# Reshaping an antibody against the BRD2 bromodomain

The target is a bromodomain of human bromodomain-containing protein 2 (BRD2): RVTNQLQYLHKVVMKALWKHQFAWPFRQPVDAVKLGLPDYHKIIKQPMDMGTIKRRLENNYYWAASECMQDFNTMFTNCYIYNKPTDDIVLMAQTLEKIFLQKVASM

The starting antibody Fv, numbered sequentially along each chain (H: marks heavy, L: light, and target residues have no prefix), is: VH: QVQLVQSGAEVKKPGASVKVSCKAFGYTFTDAFIHWVRQAPGQGLEWVGWIHAEKGNTNYAQKFQGRVTMTRDTSISTAYMELSRLRSDDTAVYYCARVEEDGVGMDIWGQGTMVTVSS VL: DIQMTQSPSSVSASVGDRVTIACRASESVYIDLNWYQQRPGKAPQLLIYAADDLESGVPSRFSGSGSGTDFTLTINSLQPEDFATYYCQQTHGSQQTFGGGTKLEIK

Modelled complex:
């Protein structure tokens, strides 16, 4: 379904996050084999990434904006669950999440 | 007016260290990264690394790992780059540059600081 | 590290010409590529970010294109103030690198 809020999540929020300098680890699903993370899928039961969210937005997969916002929250939470608080990837996720929340607040 | 103002030129001997400062004006210092980029005379640009102004996290180019330390003091909106065990091929202009936290490129640059390393 | 190769290393052109500068990455940097202009004796200035987005205040005669490994900066209708050296920069991954530069001389 297409709604004003879903269009905003696609055209404003995802557009800003997708092009960000820290976007590159989040543009595609975590490849546990390539990255050498054999325990990733034991710990993370609902993988999520911006590539998947973007494709869902493009294909009108979401019924409501809350569904899309939940996918973003899952992506960030997965990063915080799996990694140490001091890892660089956590700073990157925190930076993207700050931007996400700021833009959503204007929705 | 948004600007970055760097400390003055330095002349050093091999083996010494240099610390360059970069003071921010006209924007919220903690809403950005400070990158450091150097340029040897007549040469191209070389990325040294970045520091997150609020959190203090750093990321250094591999070439400088172990010789460079980036810090900041948020109370005076100032970033620092210290390069140790200087050698003659560290002679360069050192720039600081801003990347906004929600931005992508280095949109504001300092005037540059010439560091000359000679015996 | 990802090596960035710029070509040509220098070019002379006349006012009004179209100039194209190439930047090639040793491996895919997706869209994580910026272009900078540096006038003699001055700090660099951002022209293009995320491969094809024009920085605010940059004249529309500048454009960027490409993705992956091959990128192009184009200057349409060259002006006297475009005399400068142009650098590409990749920001894909933790190690950022610049191209070697292209010096543009205006006849």
């Amino acid at each position: 379904r297409v709604t004003n809020q879903l269009q905003y999540l696609h055209k404003v929020v995802m557009k800003a996050l997708w092009k960000h300098q820290f976007a590159w680890p989040f543009r595609q699903p975590v490849d546990a084999v390539k990255l050498g993370l054999p325990d990733y899928h034991k710990i993370i039961k609902q993988p999520m990434d911006m590539g998947t969210i973007k494709r869902r937005l493009e294909n009108n997969y979401y019924w409501a904006a809350s569904e899309c916002m939940q996918d973003f929250n899952t992506m960030f939470t997965n990063c915080y669950i799996y990694n140490k608080p001091t890892d660089d990837i956590v700073l990157m996720a925190q930076t993207l999440e700050k931007i996400f929340l700021q833009k959503v607040a204007s929705m | 007016q948004v600007q970055l103002v760097q400390s003055g030129a330095e002349v050093k001997k091999p083996g010494a260290s240099v610390k360059v400062s970069c003071k921010a004006f006209g924007y919220t210092f903690t809403d950005a990264f400070i990158h450091w980029v150097r340029q040897a005379p007549g040469q191209g640009l070389e990325w040294v690394g970045w520091i997150h102004a609020e959190k203090g996290n750093t990321n250094y180019a591999q070439k400088f790992q172990g010789r460079v330390t980036m810090t900041r003091d948020t109370s005076i909106s100032t970033a620092y780059m210290e390069l140790s065990r200087l050698r003659s091929d560290d002679t360069a202009v050192y720039y600081c540059a801003r990347v906004e936290e929600d931005g992508v490129g280095m949109d504001i640059w300092g005037q540059g600081t010439m560091v000359t390393v000679s015996s | 590290d990802i090596q960035m190769t710029q070509s040509p290393s220098s070019v002379s052109a006349s006012v009004g010409d179209r100039v194209t500068i190439a930047c090639r990455a040793s491996e895919s940097v997706y869209i994580d590529l910026n272009w900078y202009q540096q006038r003699p004796g001055k700090a660099p200035q951002l022209l293009i970010y995320a491969a094809d987005d024009l920085e605010s205040g940059v004249p529309s005669r500048f454009s960027g294109s490409g993705s992956g490994t091959d990128f192009t900066l184009t200057i349409n209708s060259l002006q006297p103030e475009d005399f400068a050296t142009y650098y590409c920069q990749q920001t894909h991954g933790s190690q950022q690198t610049f191209g070697g530069g292209t010096k543009l001389e205006i006849k």

Every structure and binding outcome here is predicted by computation, and none is measured.

## Trial 1

Is the binder improved by L:L33V in CDR-L1 and L:S94Y in CDR-L3? L:L33 has no consistent target contact, and L:S94 only grazes W24.

It appears so: predicted binding improves, and both replacements carry forward. L:V33 stays out of the interface, while L:Y94 rests against W24, D88 and M92. The large ring probably covers surface that serine cannot reach, though its effect is not isolated.

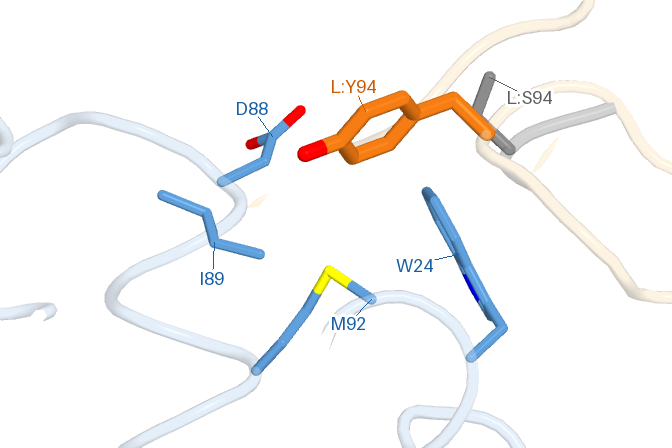
L:S94Y, with the old side chain gray, the new one orange, and target W24, D88, I89 and M92 blue. Only one of the repeated predictions is pictured each time, with dashes for its possible hydrogen bonds; some don't hold up in repeat predictions, and the text doesn't count them.

## Trial 2

Which way does binding move with H:D102Y in CDR-H3 and L:Y94M? H:D102 touches I99, and L:Y94 covers W24, D88 and M92.

Downward, in the prediction, so neither is kept. Both new side chains retain those partners, and L:H92 gains a backbone hydrogen bond to W24. The contacts do not explain the decline.

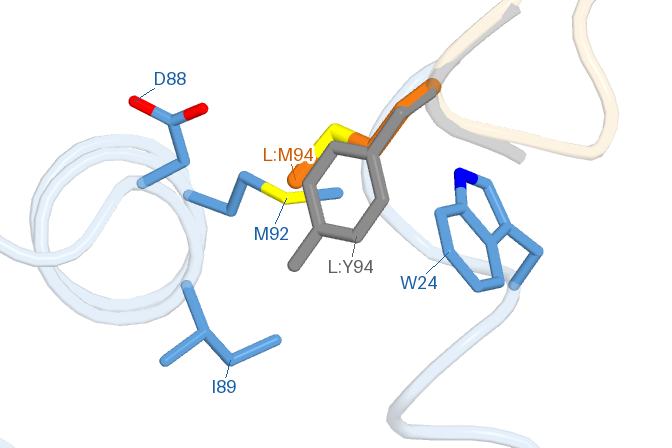
L:Y94M beside target W24, D88, I89 and M92.

## Trial 3

What is expected of H:E101Y in CDR-H3 and L:Y30L in CDR-L1? H:E101 forms a salt bridge with K98, touches T95 and makes a backbone hydrogen bond to H20. L:Y30 only brushes R27 in this model.

Binding is predicted to be far weaker than in the best design so far, and both are dropped. H:Y101 keeps the H20 bond, bonds to T95's backbone and contacts T95, K98 and I99, while L:L30 meets R27. The K98 salt bridge disappears, as does one between L:D52 and K19. Added packing may be poor compensation for lost charge pairs.

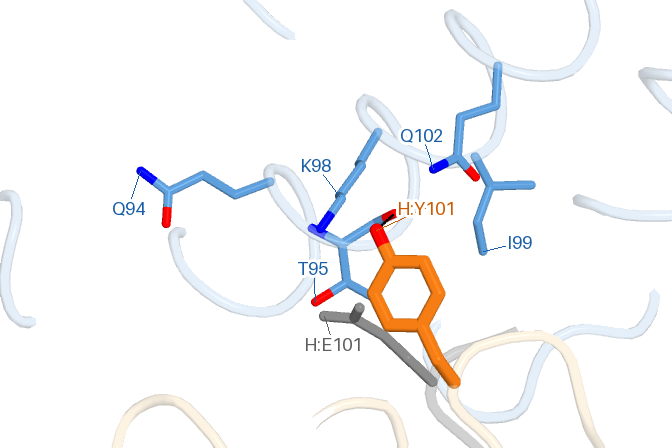
H:E101Y among target Q94, T95, K98 and I99.

## Trial 4

Do H:D31E in CDR-H1 and L:D32W in CDR-L1 improve the binder? H:D31 scarcely reaches K98, while L:D32 forms a salt bridge with R27.

It appears not: predicted binding is far worse, and neither is kept. No reliable binding arrangement emerges, so the new contacts are unknown. Bulky, neutral tryptophan cannot form the R27 salt bridge, which is one plausible cause.

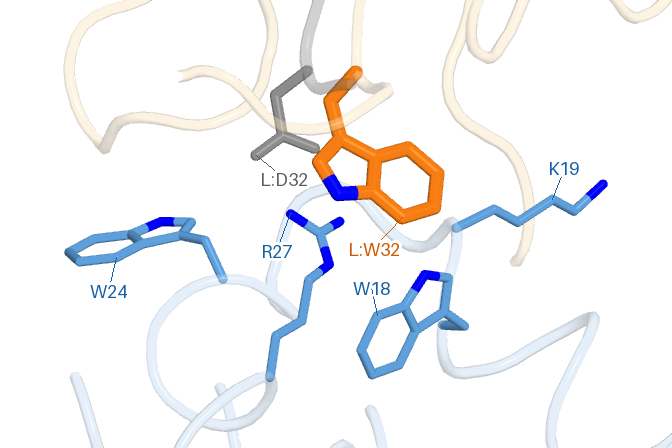
L:D32W with target W18, K19, W24 and R27.

## Trial 5

In which direction do H:V104H in CDR-H3 and L:H92L in CDR-L3 shift binding? H:V104 skims K19, H20 and Q21, and L:H92 lies against W24.

Modelled binding deteriorates, so both are discarded. H:H104 contacts K19 and hydrogen-bonds to its backbone, and L:L92 still meets W24. Histidine's flat, polar ring may suit W24 better than leucine does, but either replacement could be responsible.

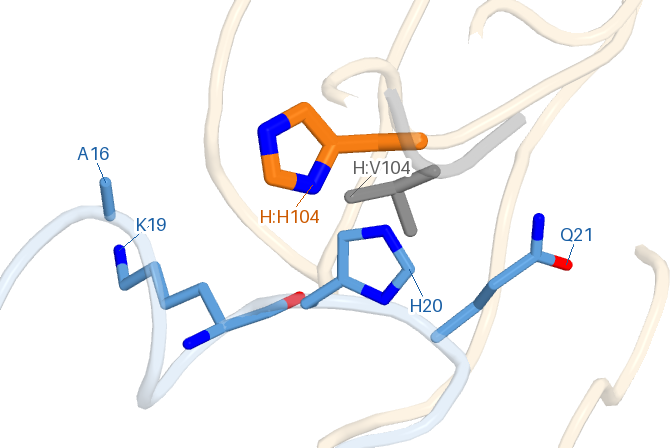
H:V104H near target A16, K19, H20 and Q21.

## Trial 6

How should L:V29I in CDR-L1 with L:Y94F compare with the best design so far? L:V29 makes no lasting target contact, while L:Y94 touches W24, D88 and M92.

Binding is expected to be impaired, and the pair is dropped. L:I29 gains no contact and L:F94 keeps the same partners, but H:W50 loses F22. Tyrosine's hydroxyl may matter beside the polar D88, or the larger isoleucine may disturb its own loop.

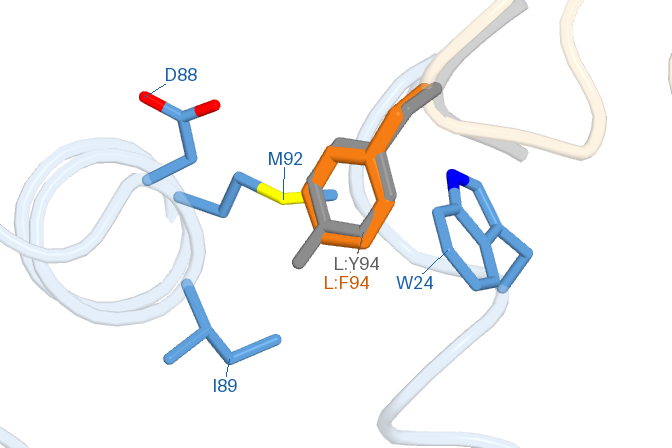
L:Y94F against target W24, D88, I89 and M92.

## Trial 7

Is the binder improved by H:W50F in CDR-H2 and L:H92F? H:W50 spans F22 and L91, and L:H92 contacts W24.

It appears not: computed binding worsens greatly, and neither stays. H:F50 reaches F22 but not L91. L:F92 keeps W24, while L:Y94 loses M92. The smaller ring of H:F50 probably leaves a hydrophobic patch less well covered.

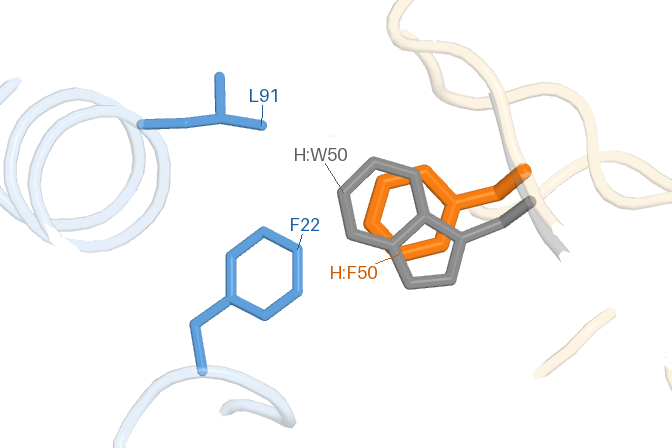
H:W50F with target F22 and L91.

## Trial 8

Which way does binding go with H:H52Y in CDR-H2 and H:E101D? H:H52 sits against L91, and H:E101 engages H20, T95 and K98.

Slightly downward, by prediction, so the best design so far stands. H:Y52 keeps L91. H:D101 retains the H20 bond and K98 salt bridge but loses T95, and the bridge from L:D52 to K19 also goes. Preserving the acid may limit the cost of shortening it.

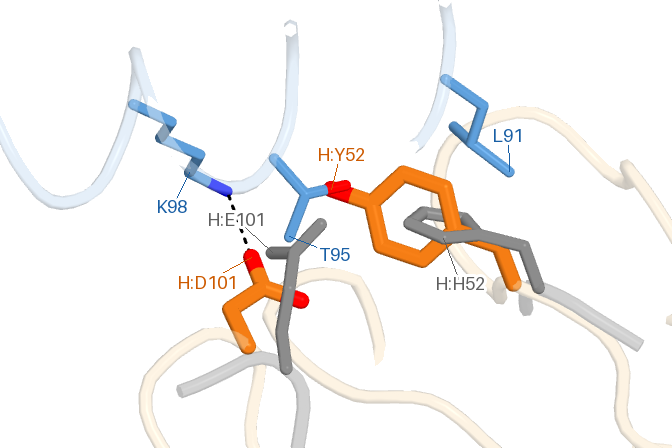
H:E101D and H:H52Y with target L91, T95 and K98.

## Trial 9

What outcome is expected from H:G103Q in CDR-H3 and L:I31K in CDR-L1? H:G103 lightly touches H20 and Q21, and L:I31 leans on K19.

Predicted binding weakens, and both are set aside. H:Q103 adds no firm contact, and L:K31 has no stable one. K19 also loses L:A50 and its salt bridge with L:D52, perhaps because the new lysine repels it.

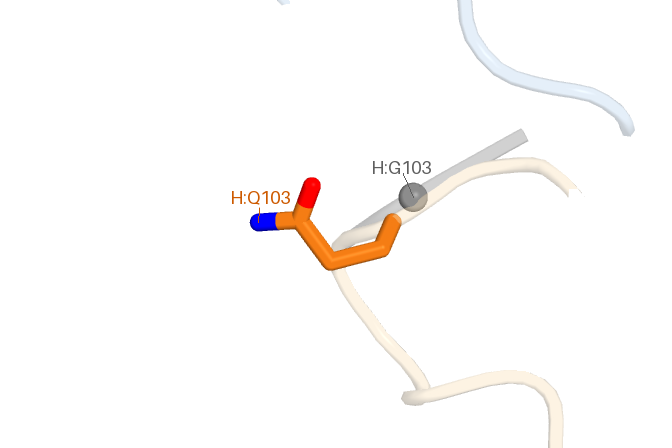
H:G103Q, with no target residue close enough to draw.

## Trial 10

Do L:T91I and L:G93S, both in CDR-L3, improve the binder? L:T91 grazes Q21 and W24, and L:G93 just reaches W24.

It appears so: modelled binding improves, making this the best design so far. L:I91 settles against Q21, while L:S93 remains marginal at W24. Isoleucine may fill space better and serine may steady the loop, but their effects cannot be separated.

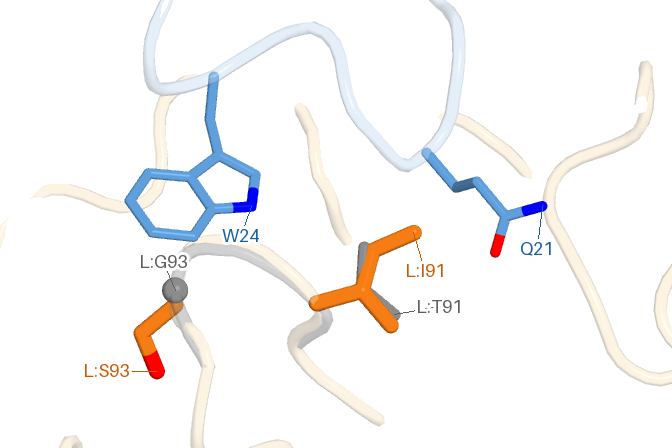
L:T91I and L:G93S beside target Q21 and W24.

## Trial 11

In which direction do H:E101G and L:Y30M move binding? H:E101 engages H20, T95 and K98. L:Y30 now contacts W18 and R27, with a hydrogen bond to W18.

Computed binding falls, so neither carries forward. H:G101 keeps only the backbone bond to H20, and L:M30 keeps both partners without the hydrogen bond. Losing the K98 salt bridge and T95 contact is a likely contributor.

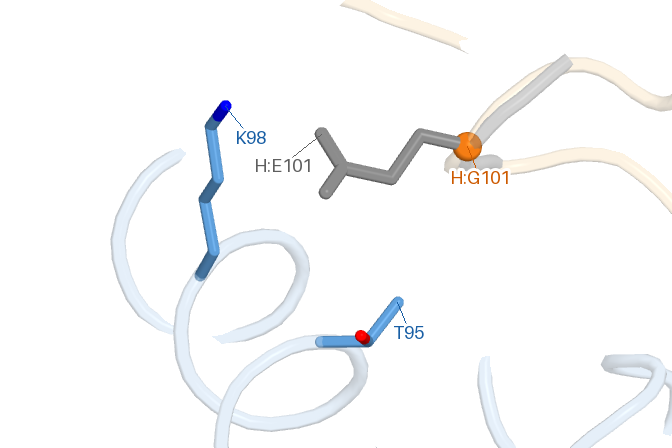
H:E101G with target T95 and K98.

## Trial 12

What is expected of H:E100L in CDR-H3 and L:Y30N? H:E100 hydrogen-bonds to Q21 through its backbone, while L:Y30 touches W18 and R27 and bonds to W18.

Binding is predicted to improve slightly, and both are kept. H:L100 preserves the backbone bond, L:N30 contacts only R27, and H:V104 gains contact with H20. The W18 contacts seem dispensable, and the small gain may reflect a better-seated CDR-H3.

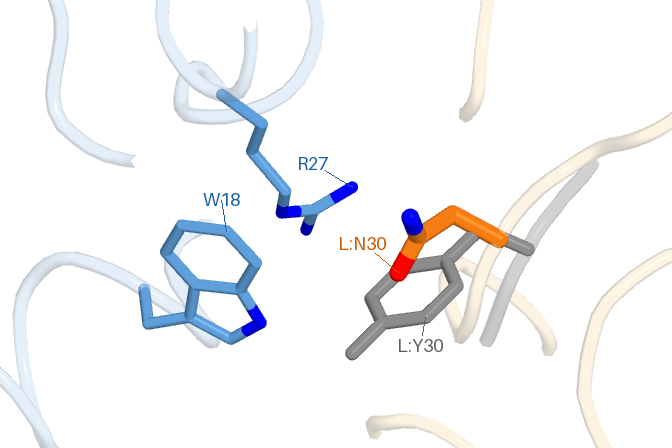
L:Y30N near target W18 and R27.

## Trial 13

Is the binder improved by L:N30A and L:H92L? L:N30 rests on R27, and L:H92 on W24.

It appears not: predicted binding drops sharply, and both are rejected. L:A30 hardly reaches R27, while L:L92 keeps W24 and adds a backbone bond to it. H:D31 and H:E54 gain salt bridges with K98, but H:L100 and H:G103 lose their backbone bonds to Q21, and H:V104 leaves H20. This loosening of CDR-H3 may outweigh the gains.

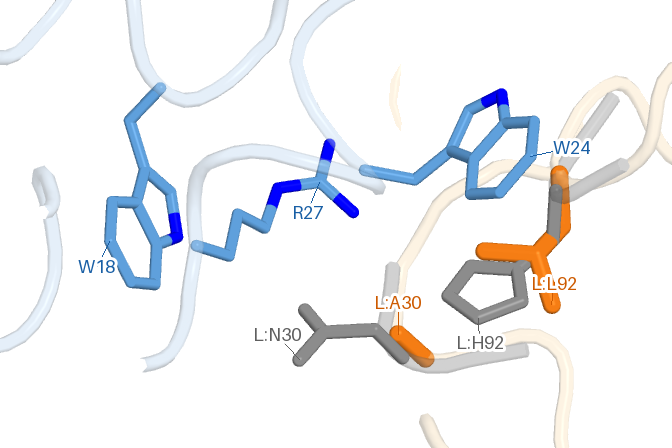
L:H92L and L:N30A with target W18, W24 and R27.

## Trial 14

Which way does binding shift with H:G103N and L:I31Y? The backbone of H:G103 bonds to Q21, and L:I31 contacts K19.

Steeply downward, in the prediction, so neither is kept. The modelled complex is too uncertain to assign contacts. Both replacements add bulk, so crowding is a possible cause.

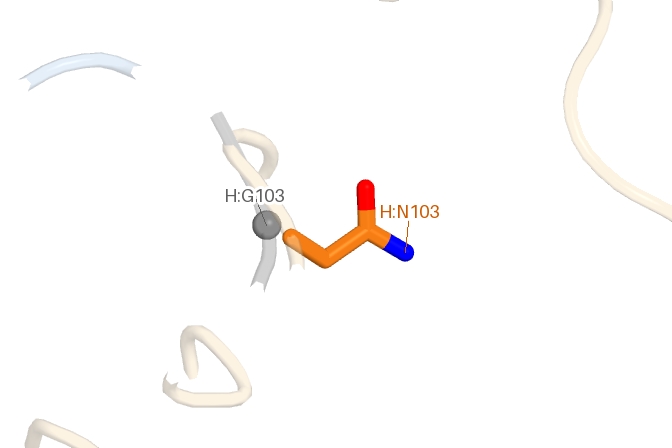
H:G103N, with no target residue near enough to show.

## Trial 15

How should H:G103L with H:V104Y compare with the best design so far? H:G103 makes its backbone bond to Q21, and H:V104 touches H20.

Binding is expected to be far weaker, and both are dropped. H:Y104 contacts K19 and H20 and bonds to A16's backbone, but neither H:L103 nor H:L100 keeps a bond to Q21. H:W50 also loses F22, and H:K55 loses L91. Glycine may permit a loop shape that larger residues disfavor.

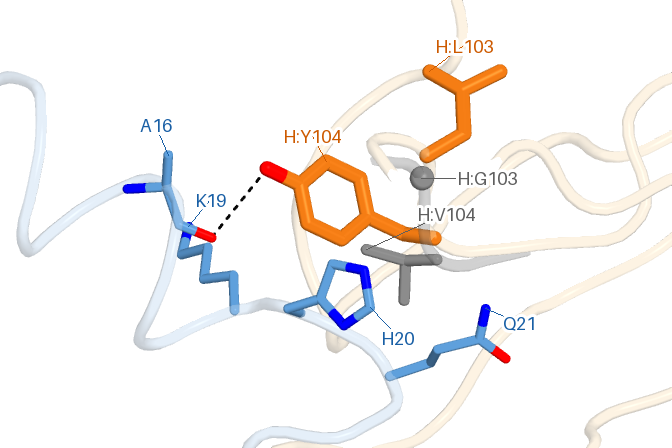
H:V104Y and H:G103L with target A16, K19, H20 and Q21.

## The final design

The best design overall comes from trial 12 and carries H:E100L, L:Y30N, L:L33V, L:T91I, L:G93S and L:S94Y. It is predicted to bind far better than the starting design, with a confidently modelled interface.

Its sequence is: VH: QVQLVQSGAEVKKPGASVKVSCKAFGYTFTDAFIHWVRQAPGQGLEWVGWIHAEKGNTNYAQKFQGRVTMTRDTSISTAYMELSRLRSDDTAVYYCARVLEDGVGMDIWGQGTMVTVSS VL: DIQMTQSPSSVSASVGDRVTIACRASESVNIDVNWYQQRPGKAPQLLIYAADDLESGVPSRFSGSGSGTDFTLTINSLQPEDFATYYCQQIHSYQQTFGGGTKLEIK

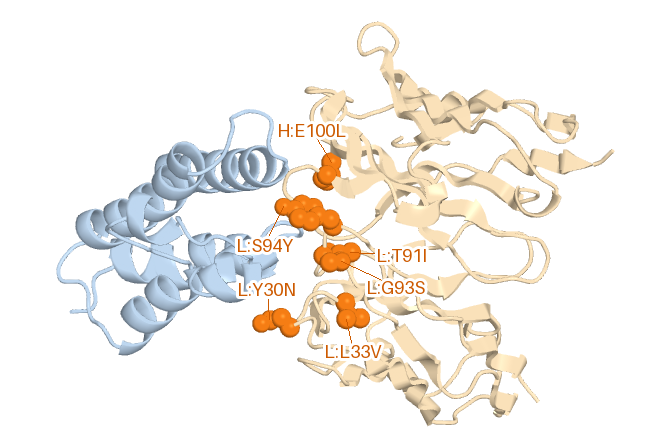
The final complex, with the target pale blue, the binder pale orange and the side chains that differ from the start as orange spheres.

## What this target wants from a binder

Because replacements come in pairs, preferences at single positions are inferences. The predictions favor large aromatic side chains over the hydrophobic patches: H:W50 across F22 and L91, and L:Y94 across W24 and M92, beside D88. Nearby, they favor hydrophobic L:I91 against Q21 and the polar ring of L:H92 against W24.

They also favor acids opposite the target's basic residues, with H:E101 at K98, L:D32 at R27 and L:D53 at K19. Aliphatic L:I31 and polar L:N30 add contacts with K19 and R27 respectively. At the loop holding H20 and Q21, the preferred design uses CDR-H3 backbone hydrogen bonds, with glycine at H:103 and compact valine at H:104.

The predictions disfavor designs that enlarge those two residues, remove the acid at H:101 or L:32, shrink H:W50, exchange L:H92 for a nonpolar residue or put lysine beside K19. Extra contacts alone do not assure better predicted binding.